A tryptophan on one of the target's helices is the most distinctive residue of this site, offering a broad aromatic ring for a binder to settle against. The target is a spore cortex-lytic enzyme from Bacillota, or possibly one domain of it, and the binder is a 63-residue minibinder. Every verdict on binding comes from a predicted interface, with structures and outcomes alike computed rather than measured.

Target sequence: MPKRIKPWLSVFLCIGCFGLLGGEYVSHAANAGKSSHGFTANDIRMMAQAVYGEARGEPYVGQVAIAAVILNRLESEQFPNTVSGVIFQPGAFTAVADGQIWLKPNETAKKAVMDAINGWDPTGNCLYYFNPATATSKWIWSRPQVKRIGKHIFCK

Starting binder: QEEEDLDYALFLMWLAKRAKIDPDVKKFLDDFLKNNGFKDIKDLDKKKKKEIFDEYQKKFLKQ

A model of the two together, with the target as the first chain:
């Protein structure tokens, strides 16, 4: 059961990494790997911080969706291959730009990260998401839209 | 311990960049360094890295 893929938002444009859709999704829900699928405690904490800073006001499924987007990017050759690399990629997350990522994440955000690590991807392998109320990039609007969860449209 | 050090390294890099564009953050960073006898954010030891992170959260972030 493979999966993968992403960034973001109104400042999105600075990234310039679209157009190379490289990665294939990778099936990975096997119980034989590691308890956290090879993620360190620091990786999980950093993902939870990103989810909390980006999505703490979103429905729970939207928080899992943001975590899944981080994981999908990690598996894509278009993106950095470390958790911190994906999260701190310039323009990727508003919560990095405004410092909300440094808030202590709650248990809900941590649980959402673990649900995504365990294979729940509400986005269907999306690499990107945006808030249609604020996004102005023609590029992000042109991406194949998959679904809306909370305030965000998830796209490929 | 290694995980804690990684957390603070990313925070400190972020803080240094933020201080270049936010006068309140610049003052916070400058005051912290001065009050603790450091000239540069890179000189902070592990204990002081945790302190500046905790103080930043209290001053600038609400949960």
């Amino acid at each position: 059961m493979p999966k993968r893929i992403k960034p973001w938002l109104s400042v999105f444009l600075c990234i310039g990494c679209f157009g190379l859709l490289g990665g294939e999704y990778v099936s990975h829900a096997a119980n034989a790997g590691k308890s956290s699928h090879g993620f360190t405690a620091n990786d999980i904490r950093m993902m939870a911080q990103a989810v909390y800073g980006e999505a703490r006001g979103e429905p729970y499924v939207g928080q899992v969706a943001i975590a899944a987007v981080i994981l999908n990017r990690l598996e894509s050759e278009q993106f950095p291959n470390t958790v911190s690399g994906v999260i701190f990629q310039p323009g990727a997350f508003t919560a990095v730009a405004d410092g909300q990522i440094w808030l202590k994440p709650n248990e809900t955000a941590k649980k959402a990260v673990m649900d995504a690590i365990n294979g729940w991807d509400p986005t269907g392998n999306c690499l990107y998401y945006f808030n249609p109320a604020t996004a102005t990039s023609k590029w992000i609007w042109s991406r194949p839209q998959v679904k809306r969860i909370g305030k965000h449209i998830f796209c490929k | 311990q290694e995980e804690e050090d990684l957390d603070y390294a990313l925070f400190l890099m972020w803080l240094a960049k933020r201080a270049k564009i936010d006068p309140d953050v610049k003052k916070f960073l400058d005051d912290f360094l001065k009050n603790n006898g450091f000239k540069d954010i890179k000189d902070l030891d592990k204990k002081k890295k945790k302190e500046i992170f905790d103080e930043y959260q209290k001053k600038f972030l609400k949960q």

The tryptophan is target W102. At the start it meets F11 and W14 from the binder's first helix and F53, Q57 and L61 from its third. Each trial mutates the parent sequence, meaning the best binder so far.

Trial 1 makes L10→H and F53→Y. Binder L10 rests against target F88, and F53 against target W102. How is the variant predicted to fare against the parent sequence?

Result: It fares worse, with no reliable bound arrangement. Both mutations bring polar groups to hydrophobic contacts, which may be costly, but their effects cannot be separated.

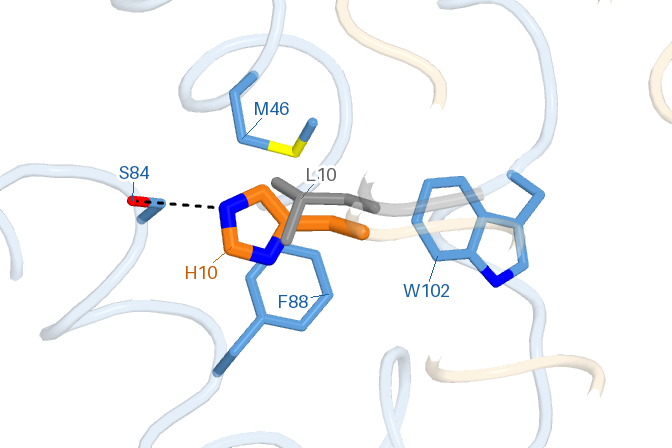
L10→H near target M46, S84, F88 and W102, with the old side chain gray, the new one orange and target residues blue. Dashes in these pictures mark polar contacts in a single prediction; the description keeps to bonds found in a majority of the models.

Trial 2 makes E3→I, L10→V, L61→V and K62→R. E3 has no stable partner, L10 meets target F88, L61 lies against target W102 and L103, and K62 grazes L103. Is that a predicted gain, loss or wash?

Result: A loss, and the binder's placement becomes uncertain. Valine is shorter than leucine and less comfortable in a helix, so it may serve both leucine contacts poorly.

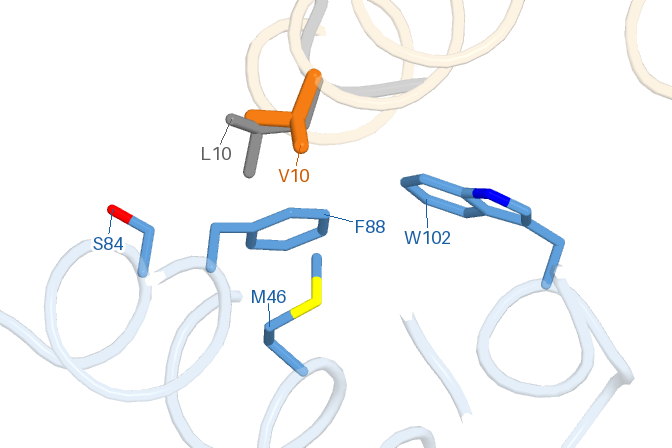
L10→V, overlaid on the parent's pose, near target M46, S84, F88 and W102.

Trial 3 makes F11→M and L61→M. F11 sits against target W102, and L61 against W102 and L103. Does this compromise predicted recognition of the target?

Result: Yes, severely, and no dependable complex emerges. Methionine is hydrophobic but flexible, so oiliness alone may not replace the shapes of these side chains.

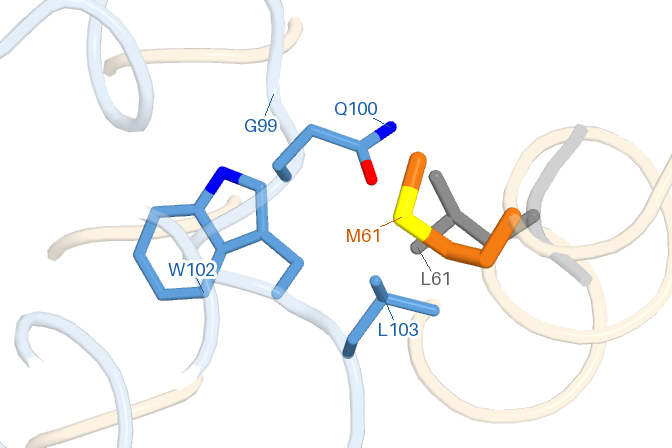
L61→M, overlaid on the parent's pose, near target G99, Q100, W102 and L103.

Trial 4 makes D7→L, L10→A, F11→Y and Q57→N. D7 forms a salt bridge with target R45, L10 and F11 touch target F88 and W102 respectively, and Q57 hydrogen-bonds to the W102 backbone. Would the binder be expected to bind better or worse?

Result: Far worse, with no trustworthy docking. Losing a charge pair, shortening two side chains and adding a hydroxyl could each contribute.

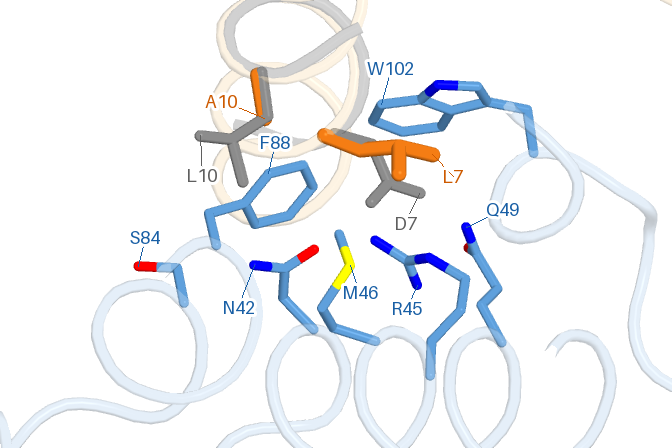
D7→L and L10→A, overlaid on the parent's pose, near target R45, Q49, F88 and W102.

Trial 5 makes L6→M, L10→I, F11→R and K62→N. On the target, L6 meets N42, L10 meets F88, F11 meets W102 and K62 brushes L103. Which predicted label fits: beneficial, detrimental or neutral?

Result: Strongly detrimental, leaving the binding position unresolved. Arginine puts a charge where an aromatic ring sat, a plausible cause, though the other mutations may share the blame.

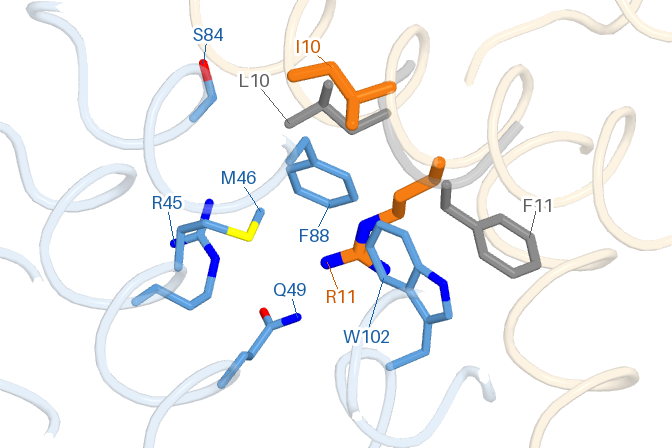
L10→I and F11→R, overlaid on the parent's pose, near target M46, F88 and W102.

Trial 6 makes D7→E and L61→M. D7 pairs with target R45, while L61 covers target W102 and L103. Is the variant predicted to bind worse than the parent sequence?

Result: Yes, worse, and its placement is doubtful. Even these conservative swaps may upset the fit. Trial 3 also contains L61→M and falls further, hinting that F11→M costs more than D7→E.

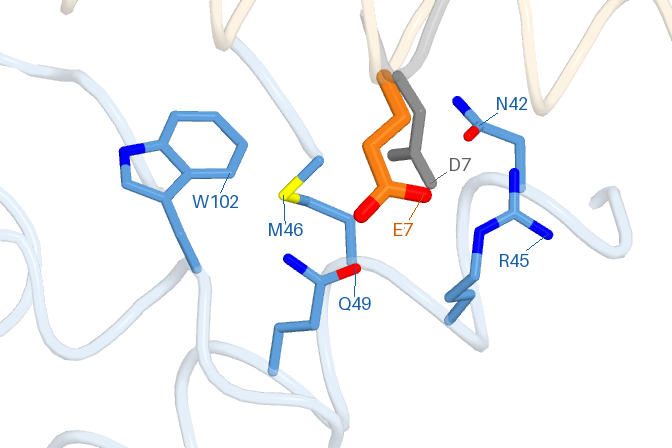
D7→E, overlaid on the parent's pose, near target N42, R45 and Q49.

Trial 7 makes F11→M and L61→H. Both original residues touch target W102, and L61 also reaches target L103. How does this variant compare in the prediction?

Result: It fares far worse, without a credible bound position. The outcome is much like trial 3, which points toward their shared loss of the F11 ring, although position 61 changes in both.

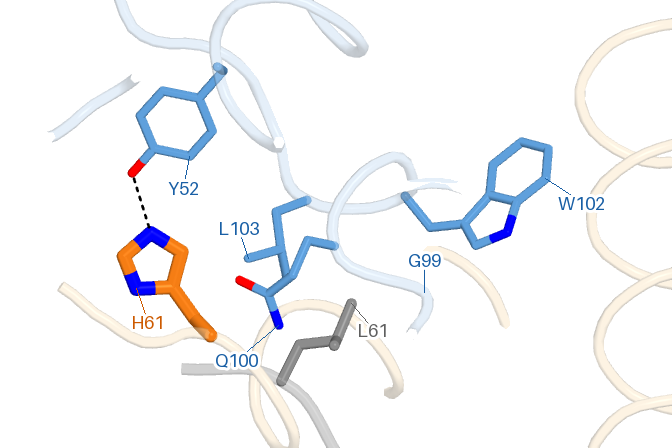
L61→H near target G99, Q100, W102 and L103.

Trial 8 makes E3→Q and E4→S near the start of the first helix. E3 holds no lasting contact, and E4 just skims target R45. Is the forecast a gain, a loss or a wash?

Result: A wash, so the parent sequence stays. The binder shifts, and S4 touches and hydrogen-bonds to target N42 while Q3 remains free. An exposed hydrogen bond may add little because water offers much the same.

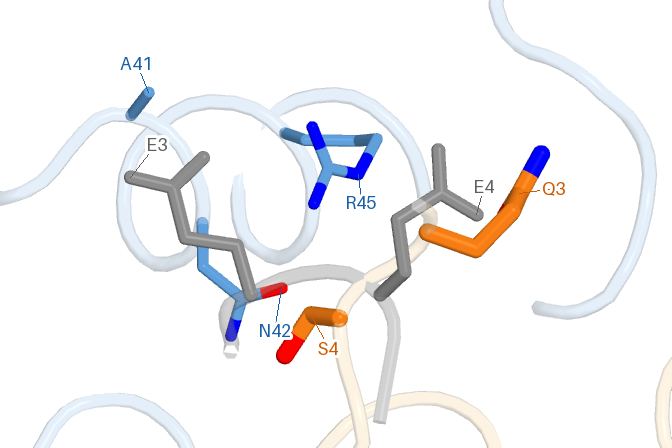
E4→S and E3→Q near target A41, N42 and R45.

Trial 9 makes F53→Y and L61→Y in the third helix. Both original residues lean on target W102, with L61 also against target L103. Is modelled recognition compromised?

Result: Yes, badly, and the complex cannot be placed with confidence. Tyrosine adds a hydroxyl at both positions and considerable bulk at 61, which this hydrophobic patch may not accommodate.

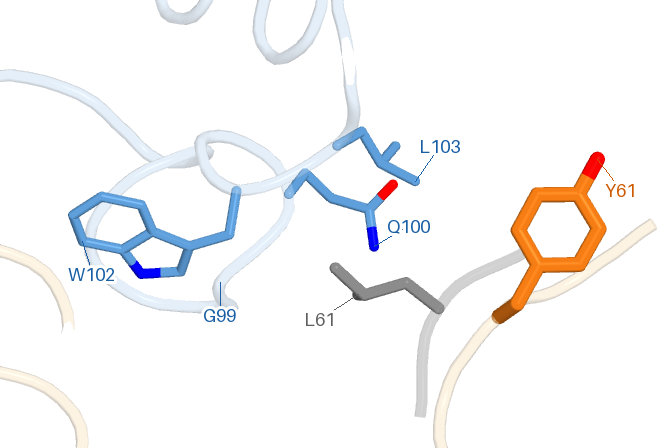
L61→Y, overlaid on the parent's pose, near target G99, Q100, W102 and L103.

Trial 10 makes F11→W and R18→L. F11 contacts target W102, and R18 only grazes target A97. Should predicted binding get better or worse?

Result: Much worse, with no convincing arrangement. The larger ring may crowd W102, suggesting that being aromatic is not enough at position 11. Losing the polar side chain at 18 could also matter.

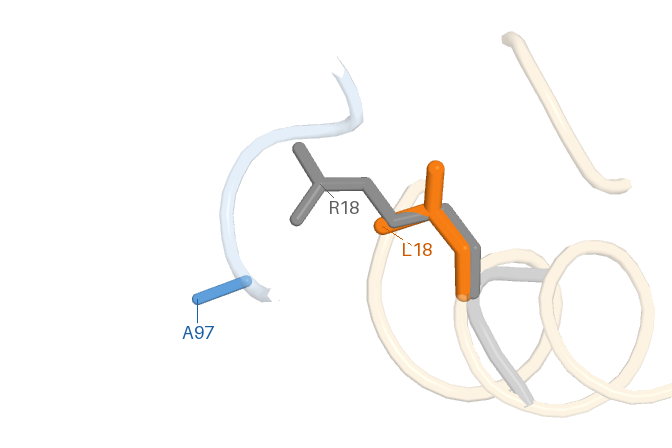
R18→L, overlaid on the parent's pose, near target A97.

Trial 11 makes R18→K and K50→E. R18 brushes target A97, while K50, in the third helix, has no regular partner on the target. Is the predicted effect beneficial, detrimental or neutral?

Result: Beneficial, and both mutations enter the parent sequence. K18 hydrogen-bonds to the backbone of target A97, while E50 stays out of contact. Lysine's compact amino group may reach the backbone carbonyl more easily than arginine's broad tip, though the charge reversal at 50 could help indirectly.

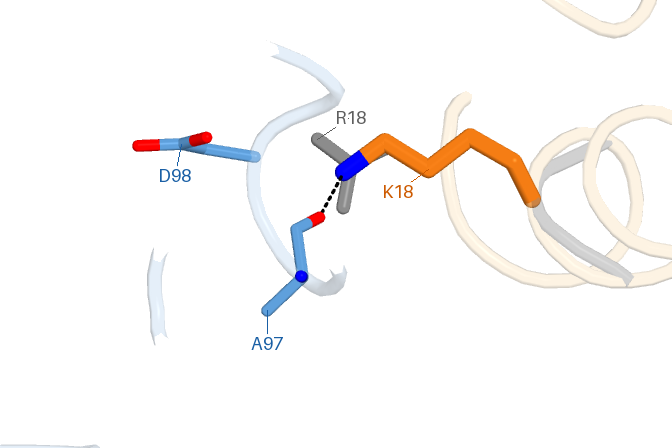
R18→K near target A97 and D98, with the old binder overlaid on the new pose.

Trial 12 makes E3→Q and L10→A. In the new parent sequence, E3 forms a salt bridge with target K104, and L10 touches target S84 and F88. Is this variant expected to be the weaker binder?

Result: Yes, it is weaker. Q3 loses the salt bridge and merely skims target R45, while A10 keeps F88 but loses S84. Alanine probably leaves space unfilled. E3→Q appeared in the neutral trial 8, but E3 then had no charge pair to lose.

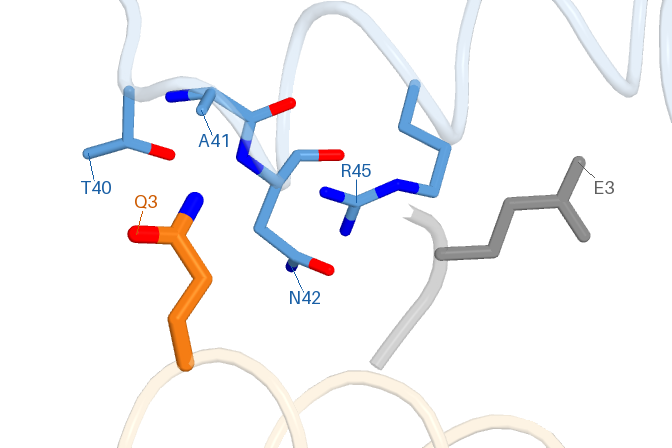
E3→Q near target A41, N42 and R45, with the old binder overlaid on the new pose.

Trial 13 makes E2→D, L10→M, F38→A and D40→S. The backbone of E2 hydrogen-bonds to target R45, and L10 meets target S84 and F88. Binder loop residues F38 and D40 make no steady contact. How is the variant predicted to fare?

Result: It fares worse. D2 loses the hydrogen bond, and M10 keeps F88 while trading S84 for target M46. The loop remains off the interface, but removing F38 might loosen the binder's own fold.

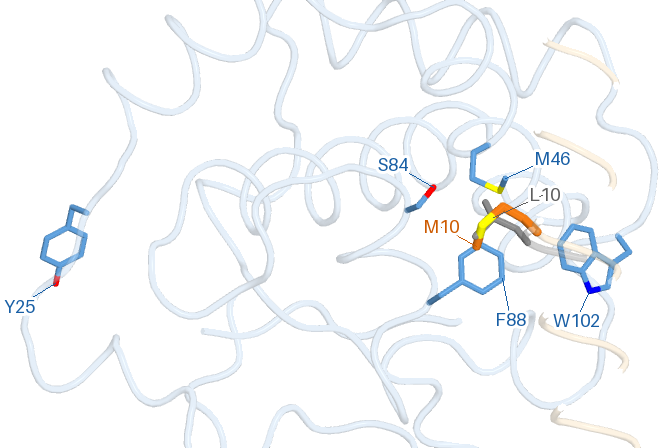
L10→M near target M46, S84, F88 and W102.

Trial 14 makes E3→N, M13→Q, K17→R and L61→I. E3 pairs with target K104, L61 lies on target W102 and L103, and M13 and K17 lack stable partners. Does the prediction show a gain, a loss or a wash?

Result: A large loss, with no reliable docking. Asparagine cannot keep the salt bridge, and isoleucine branches closer to the backbone than leucine, possibly spoiling the fit at 61.

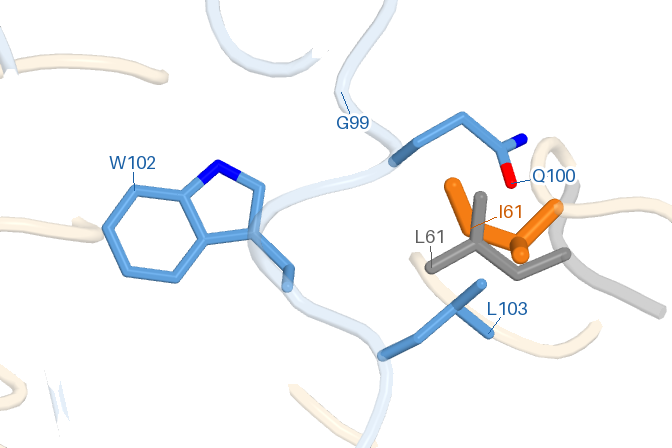
L61→I near target G99, Q100, W102 and L103.

Trial 15 makes L6→Y and D7→N. In this parent sequence, L6 lightly brushes target N42, R45 and Q49, and D7 no longer holds a steady contact. Does the pair compromise predicted recognition?

Result: No, recognition improves, and both mutations are kept. Y6 rests on N42, while N7 hydrogen-bonds to Q49 and touches R45 and target W102. Binder E3 picks up target A41, and L10 gains W102 but loses target S84. A larger ring and an amide that can both donate and accept hydrogen bonds plausibly suit this polar stretch, though neither is tested alone.

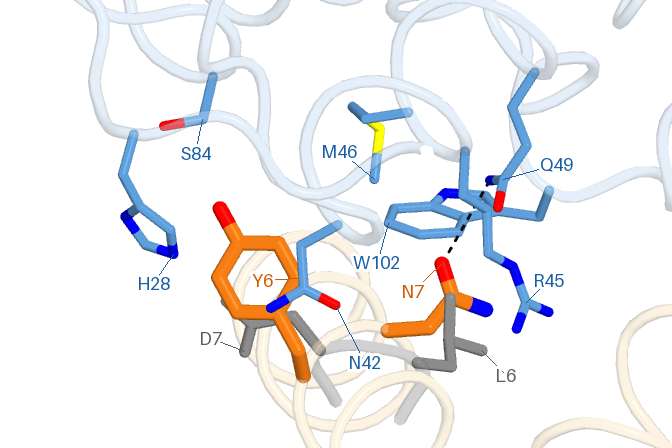
D7→N and L6→Y near target N42, R45, Q49 and W102.

Trial 16 makes M13→P, I41→V, Q57→K and K62→L. Binder M13 and I41 have no lasting target contact. Q57 hydrogen-bonds to the backbone of target W102, and K62 grazes target R56, Q100 and L103. Would modelled binding be better or worse?

Result: Better, and all four mutations join the parent sequence. K57 lies against W102 in place of the hydrogen bond, and L62 settles on L103. Y6 gains target M46, L10 picks up target S84 and F88, and E3 loses target A41. Fuller hydrophobic packing may explain the gain. P13 and V41 stay out of contact, and since proline usually strains a helix, it may simply be tolerated.

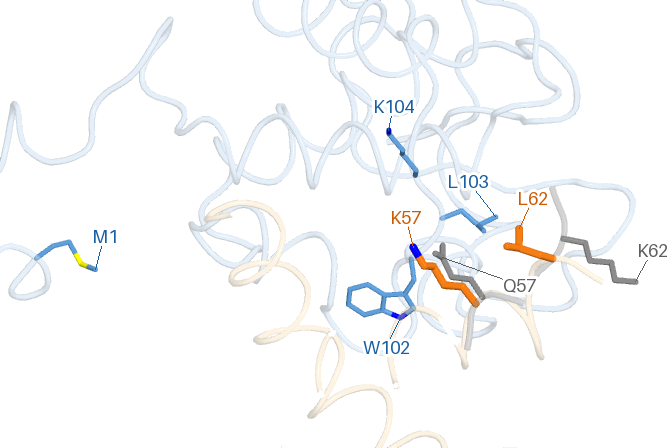
Q57→K and K62→L near target W102, L103 and K104.

Trial 17 makes F11→M and K57→D. Both original side chains press against target W102. Are the mutations predicted to be beneficial, detrimental or neutral?

Result: Highly detrimental, and the bound position becomes uncertain. F11→M again accompanies a steep fall, but short, negative aspartate probably also fails to cover the tryptophan as lysine's long chain does.

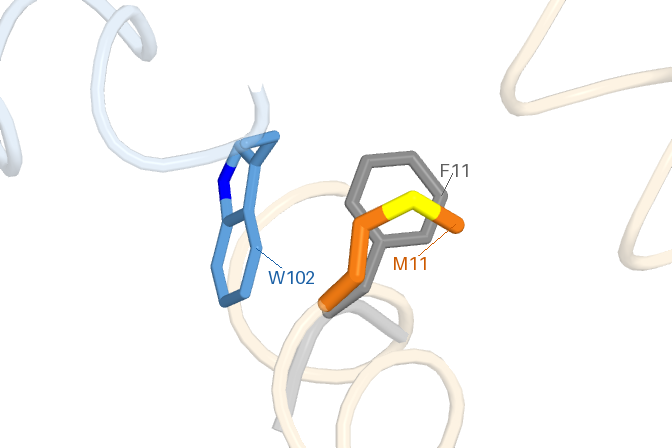
F11→M near target W102.

Trial 18 makes L10→M and F11→Y. L10 now touches target M46, S84, F88 and W102, and F11 touches W102. Is predicted binding worse than for the parent sequence?

Result: Yes, far worse. M10 and Y11 keep the same partners, so the contacts do not explain the drop. A poorly accommodated hydroxyl or a more flexible side chain may matter.

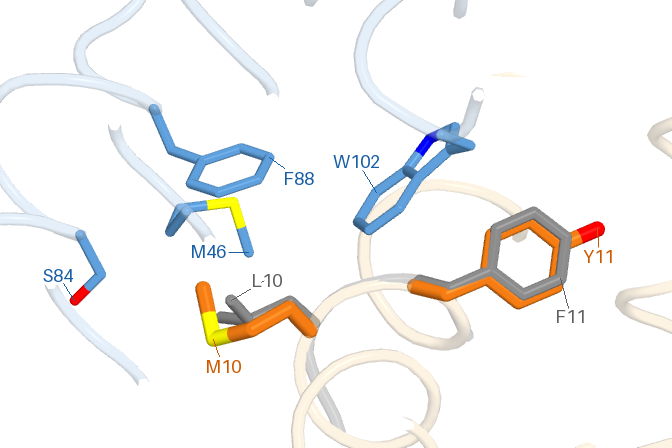
L10→M and F11→Y near target M46, S84, F88 and W102.

Trial 19 makes K18→M and K57→A. K18 hydrogen-bonds to the backbone of target A97, and K57 lies along target W102. How does this variant fare in the prediction?

Result: It fares far worse, with no dependable complex. Methionine cannot donate lysine's hydrogen bond and alanine offers little to cover the ring, so either loss could be responsible.

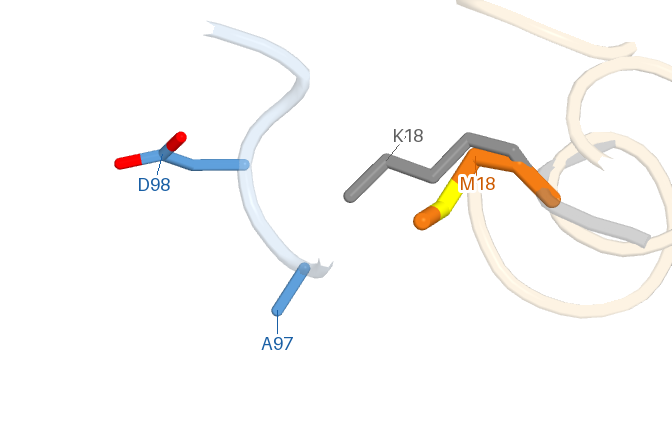
K18→M, overlaid on the parent's pose, near target A97 and D98.

The best design is the one from trial 16, carrying L6→Y, D7→N, M13→P, R18→K, I41→V, K50→E, Q57→K and K62→L. It is predicted to bind far better than the start, with a confidently modelled interface.

Final binder: QEEEDYNYALFLPWLAKKAKIDPDVKKFLDDFLKNNGFKDVKDLDKKKKEEIFDEYKKKFLLQ

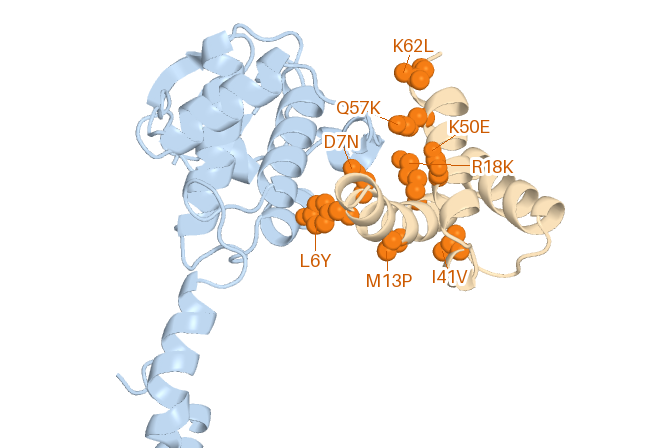
The final complex, with the target pale blue, the binder pale orange and side chains that differ from the start as orange spheres.

The predictions favor surrounding target W102 with closely fitting side chains: binder L10, F11, W14, F53 and the long chain of K57. L10 also spans target M46, S84 and F88. W14, never mutated here, touches target G99 and hydrogen-bonds to the V96 backbone. Leucines at binder positions 61 and 62 cover target L103.

Around that core, the predictions favor lysine at 18 for the target A97 backbone, tyrosine at 6 against target N42 and M46, and asparagine at 7 for target Q49. Glutamate at 3 ends up in a salt bridge with target R45.

They disfavor replacing binder L10, F11 or L61, even with close relatives, and every variant that alters F11 falls sharply. Tyrosine at 53, short side chains at 57 and nonpolar ones at 18 also appear only in weaker predicted binders. Because mutations always come in groups, these preferences are inferences from recurring patterns.